The target was the bacterial small ribosomal subunit protein uS8, which binds 16S ribosomal RNA. The site, approached here by a nanobody (VHH), spanned strands, adjoining loops and neighboring helices.

Target sequence: MMVGDTIGDFIIRLKNAGMVGKKEVSVPYSKLRHAIADKLVAAGYIEKAEQQGKKDKVQKTLAVTLKYEGGKHRINGVKRVSKPGRRLYTKVADIHRVKFGNGHMILSTPAGILTNEEARTQNVGGEQLFIIW

Starting nanobody: DVQLVESGGGLVQAGGSLRLSCAASGFSMSDNNLYWGRQAPGKGREWVSFISDGGDFTAYASSVKGRFTISRDNAKNTLYLQMNNLKPEDTALYYCAKNKGYFNPFNASWGQGTQVTVSS

This is the structural model for those sequences.
């Protein structure tokens, strides 16, 4: 049982599935995972994310459709920032571009799950979850 | 049994101050992210202020920044919101919330709220 880093598990499963060419990844459903996935859709890293399990009722899952461009997985890499044993928060003034503007930092903020650009525009800091590119 | 009980609301004239309290029981505040939200009549719910579980990070909605201060007293298991220079637009039901672990606005536990009314 992997305890304490459900966000880390989620992003690693997305990366690993793309490494073997899978079209879809299913993970246990949570509103947090769904919000992160919706942000990844908007930023162009995955095709879509849909809640499933409505008909069977007992377990809900989040089905993530991976994105490929020219046969290559759109997600080139991921890096955890905040970890269960060391959570990292940042003020707006300290939010920077990542990967020379070719990647995104995903933050959990009081205003919701935001990219680094959105957090700067909305003038809100938060917990730095991970970088994706 | 987890409970959050807000108090300190009331009627105040514009420009005045109030201090809200949120007493916690059934859990330790030091293990939780804490925040204040509010809901004005006829409007949706909005976040107001946030303090991290370590206490070293705070954030405020732009509408209250510079006027409101969030703090906590872990020994008393109590969260506070100091509200200064109150405006009629601050009239709302104020409630506190908590979540454990990573900040997760989708899995918060709510209090019942305390009414703040600011007269012009």

Residues are numbered sequentially along each chain, not by an antibody scheme. Initially, the binder's CDR2 lay against target Arg87 and Tyr89, framework Trp47 met target Pro110 and Val124, and CDR3 reached target Leu32, Ser108 and Glu127. All structures and effects on binding were computed, not measured.

## Candidate 1

S52Y with F103N was computed to be unfavorable. In the parent sequence, Ser52 rested on target Tyr89, and Phe103 lay along target Ser108 to Pro110. The variant could not be placed reliably, so its contacts offered no explanation.

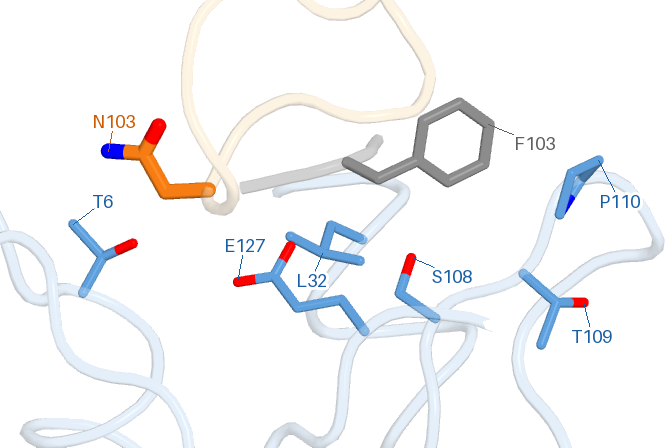
F103N overlaid on the earlier pose near target Ser108, Pro110 and Glu127, with the old side chain gray, the new one orange and target residues blue. The close-ups each come from a single predicted structure, whose polar contacts are dashed; the text goes by what most predictions agree on, which may be fewer bonds.

## Candidate 2

Predicted affinity rose with N33H and N104G. Binder position 33 gave up its hydrogen bond to target Tyr89, while position 104 traded contact with target Leu32 for a backbone-to-backbone hydrogen bond with Thr109. Glycine's flexibility may have let CDR3 settle closer, although neither substitution was tested alone. Both entered the parent sequence.

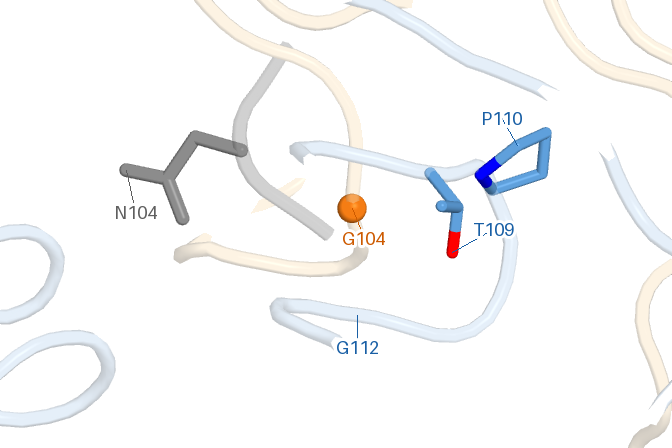
N104G near target Thr109, Pro110 and Gly112, with the old binder overlaid on the new pose.

## Candidate 3

The candidate carrying S52A and G104D was predicted to bind worse. Ala52 preserved contact with target Tyr89, but Asp104 returned to target Leu32 and lost the backbone bond to Thr109. A carboxylate is a poor partner for leucine, which may have contributed.

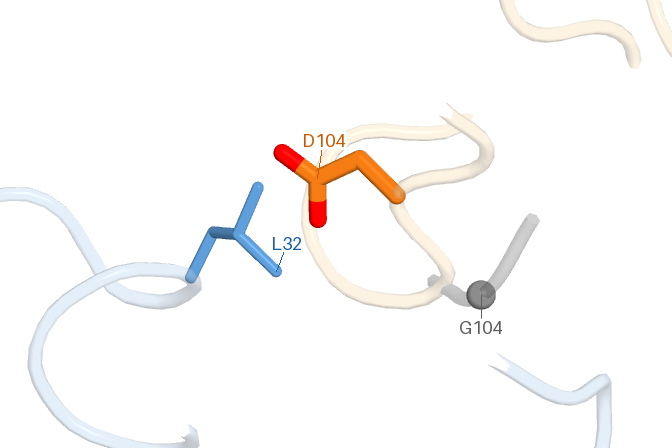
G104D beside target Leu32, with the old binder overlaid on the new pose.

## Candidate 4

Y35V and Y102D together lowered predicted affinity. Binder Tyr35 had contacted target Pro110, and Tyr102 had lain among target Ile7, Leu32, Glu127 and Leu129. Aspartate probably suited that largely nonpolar, partly acidic patch poorly, but no dependable pose emerged to support this.

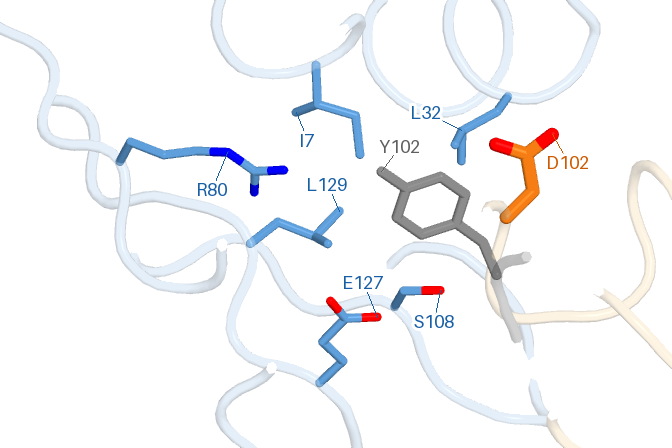
Y102D among target Ile7, Leu32, Glu127 and Leu129.

## Candidate 5

With D53V and N107Y, predicted affinity fell. Val53 only grazed target Tyr89, whereas Tyr107 gained packing against target Lys31 and Leu32. Binder Ser62 lost its hydrogen bond to target Asn123, but the contacts did not clearly explain the decline.

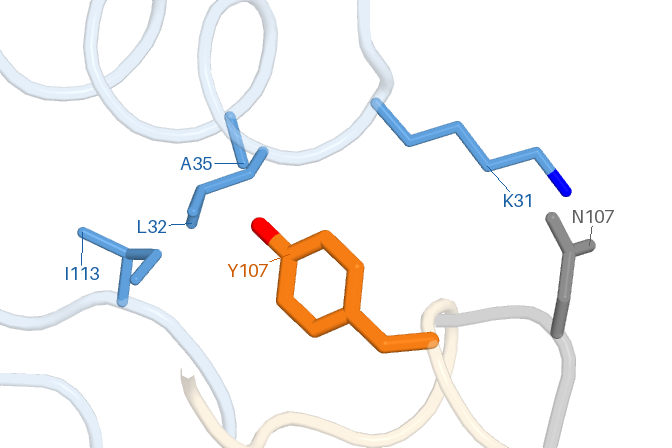
N107Y near target Lys31 and Leu32.

## Candidate 6

D56Y and F57Y left predicted affinity about the same, and neither was retained. Tyr56 found no stable partner. Tyr57 stayed on target Tyr89 but lost Thr90, Gly125 and Gly126, suggesting some latitude in how this CDR2 ring sat.

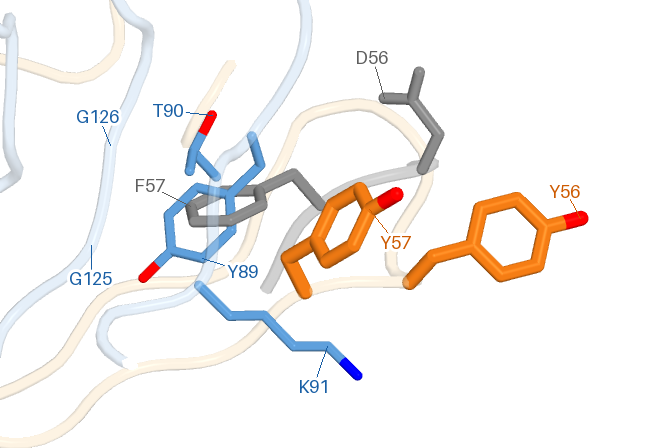
F57Y and D56Y near target Tyr89, Thr90, Gly125 and Gly126.

## Candidate 7

D53E was computed to be neutral and was not kept. The longer CDR2 side chain formed a salt bridge with target Arg87, which aspartate had only brushed. Losses in CDR3, including the bond from Gly104 to target Thr109, may have offset that gain.

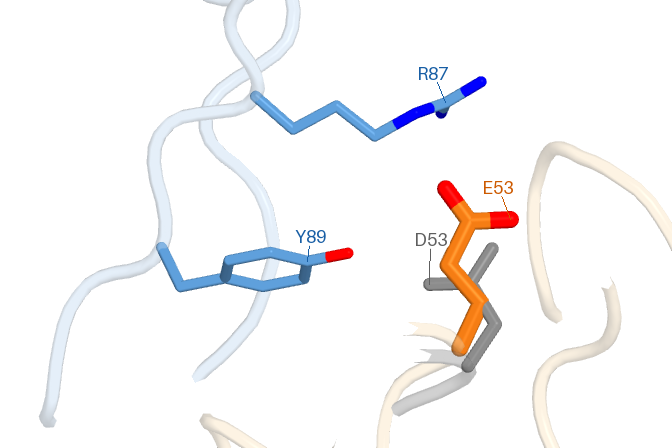
D53E beside target Arg87 and Tyr89.

## Candidate 8

Predicted binding was essentially unchanged by G101D, so the parent sequence stood. The backbone hydrogen bond from this CDR3 position to target Arg87 gave way to a marginal contact. The new negative charge formed no salt bridge, despite the nearby arginine.

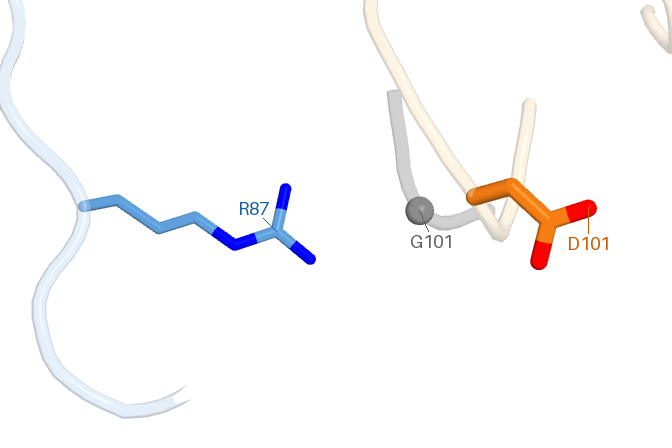
G101D beside target Arg87.

## Candidate 9

The F106S candidate was predicted to bind about as well as the parent sequence and was set aside. Phe106 had covered target Lys31, Leu32 and Ile113, whereas serine scarcely reached Lys31. This CDR3 ring apparently contributed less than its contacts suggested.

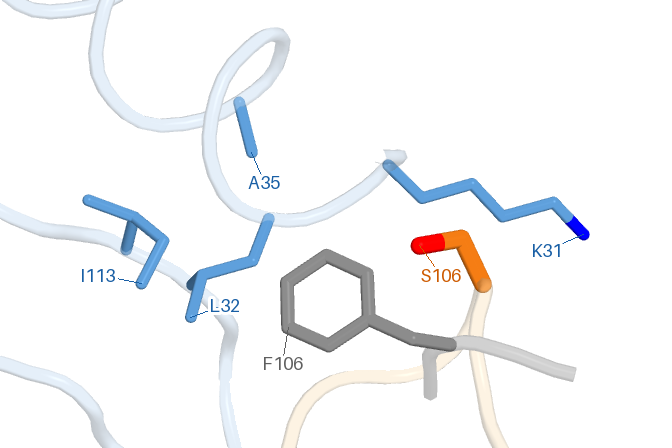
F106S near target Lys31, Leu32, Ala35 and Ile113.

## Candidate 10

Combining H33G with F50M was computed to be unfavorable. Gly33 lost histidine's light contact with target Arg87 and Tyr89, while Met50 remained on target Pro110. A flat ring may fit proline better than a flexible chain does, or glycine may have loosened CDR1.

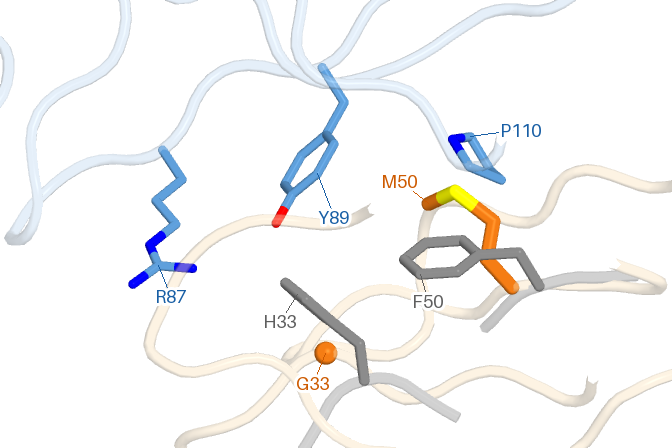
F50M and H33G near target Arg87, Tyr89 and Pro110.

## Candidate 11

Y102V raised predicted affinity sharply. Tyrosine had contacted target Ile7, Leu32, Glu127 and Leu129, and valine kept only Leu32. However, binder Phe103 gained a backbone hydrogen bond to target Glu127, and binder Pro105 settled onto target Pro110. The compact nonpolar side chain probably allowed the rest of CDR3 to seat better. Val102 joined the parent sequence.

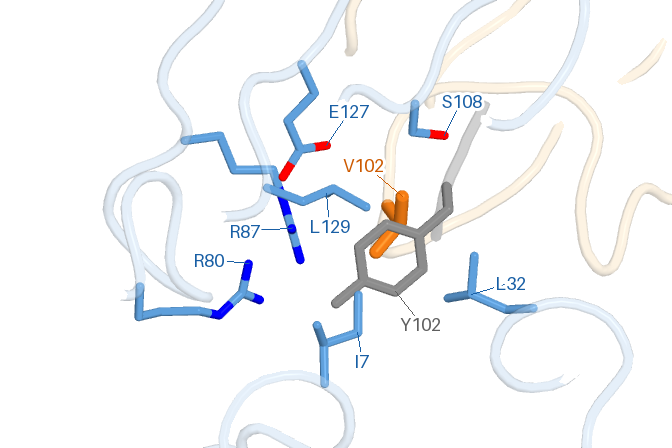
Y102V among target Ile7, Leu32, Glu127 and Leu129.

## Candidate 12

Predicted affinity fell with F103A and N107D. Ala103 kept the backbone bond to target Ser108 but lost the one to Glu127, along with the ring's packing against Tyr89, Pro110, Gly126 and Glu127. Asp107 made only glancing contact with target Lys31, where asparagine had lacked a steady partner.

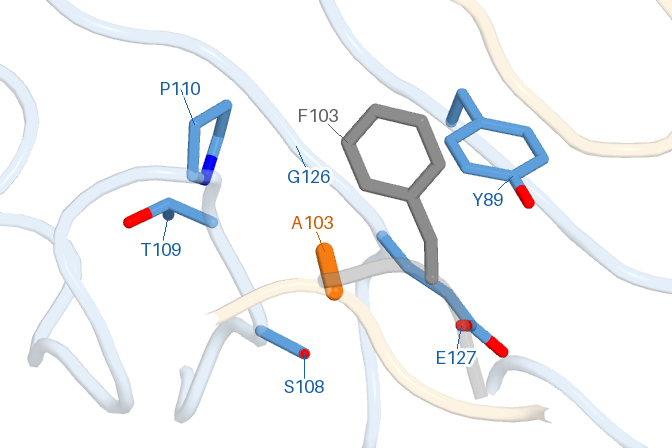
F103A near target Tyr89, Ser108, Thr109, Pro110 and Glu127.

## Candidate 13

The V102Y and P105L candidate was predicted to bind far worse. Tyr102 still met target Leu32, but Leu105 lost proline's contact with target Pro110, and the bond from binder Phe103 to target Glu127 disappeared. Either larger side chain could have disturbed the loop's fit.

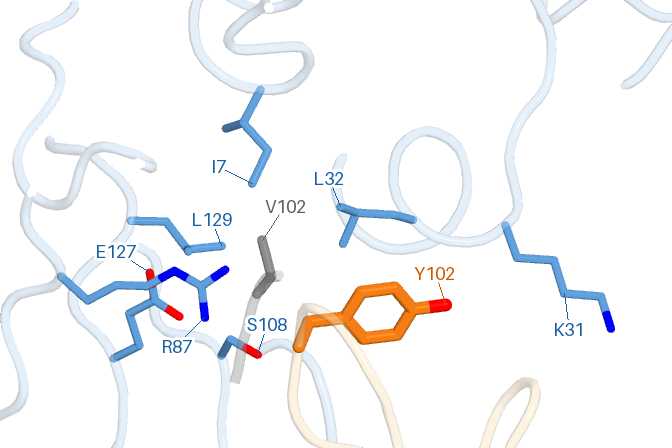
V102Y near target Ile7, Lys31, Leu32 and Glu127.

## Candidate 14

On its own, F103A was computed to be strongly unfavorable. The ring's packing and the backbone bond to target Glu127 were again lost, and a salt bridge from binder Asp53 to target Arg87 did not compensate. This identified Phe103 as a likely anchor. The contacts did not clearly show why the decline was smaller alongside N107D.

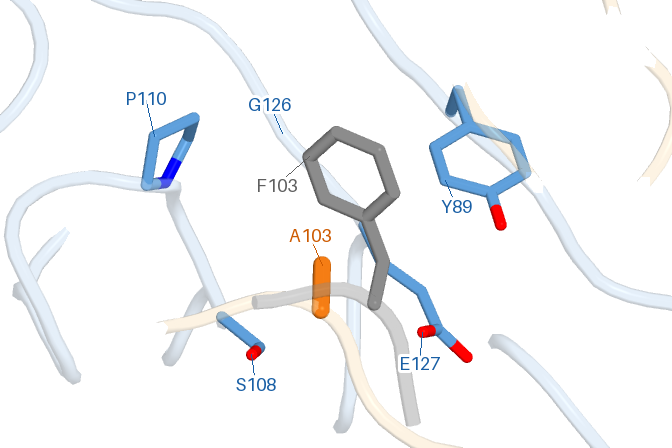
F103A among target Tyr89, Pro110, Gly126 and Glu127.

## Candidate 15

Predicted affinity fell steeply with D56L and V102Y. Leu56 lost a faint contact with target Tyr89, while Tyr102 reached target Ile7 as well as Leu32. Binder Phe103 lost its bond to target Glu127, and binder Pro105 left target Pro110. This reversal of the gains seen with valine pointed to tyrosine as the likelier cause.

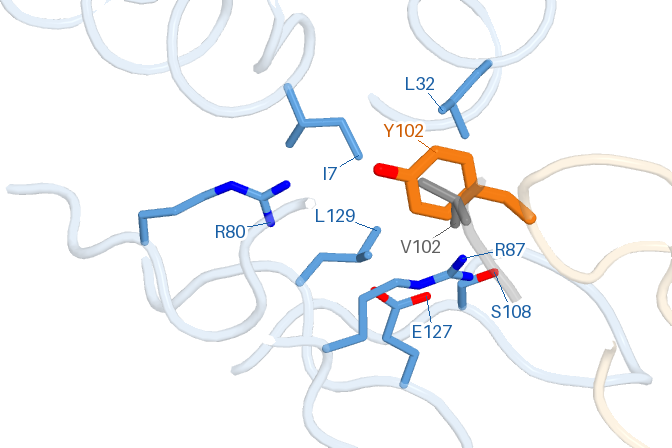
V102Y near target Ile7, Leu32, Glu127 and Leu129.

## Final design and target preferences

The best design was candidate 11, carrying N33H, Y102V and N104G. It was predicted to bind far better than the starting nanobody, with moderate confidence in the modelled interface.

Final sequence: DVQLVESGGGLVQAGGSLRLSCAASGFSMSDNHLYWGRQAPGKGREWVSFISDGGDFTAYASSVKGRFTISRDNAKNTLYLQMNNLKPEDTALYYCAKNKGVFGPFNASWGQGTQVTVSS

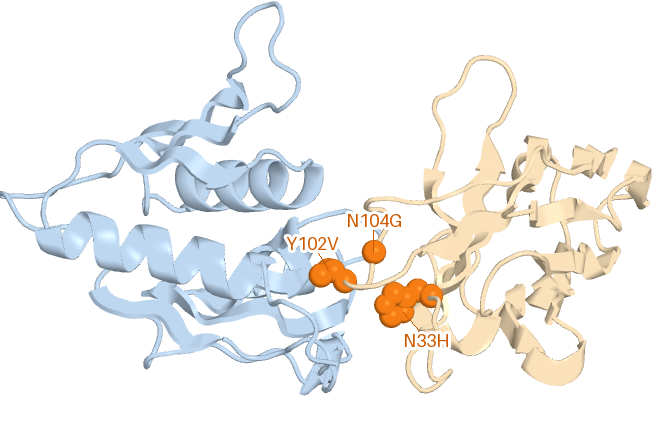
The final complex, with the target pale blue, the binder pale orange and side chains that differ from the start as orange spheres.

The predictions favored a CDR3 built around Phe103, with its ring against target Tyr89 and Pro110 and its backbone bonded to target Ser108 and Glu127. Beside it, they preferred compact, nonpolar valine at position 102, facing target Leu32. Binder Gly104, Pro105, His33 and Phe50 were also favored, although only on the evidence of paired substitutions. Aromatic Trp47 and Phe57 extended the binder's contact over target Pro110 and Tyr89, respectively, while the ring of binder Phe106 appeared dispensable.

The predictions argued against removing the ring at binder position 103, against bulky tyrosine at 102 and, less certainly, against aspartate at 102 or 104. A salt bridge to target Arg87 brought no net computed benefit. Overall, they favored a well-seated CDR3 with one aromatic anchor over larger side chains that merely touched more of the target.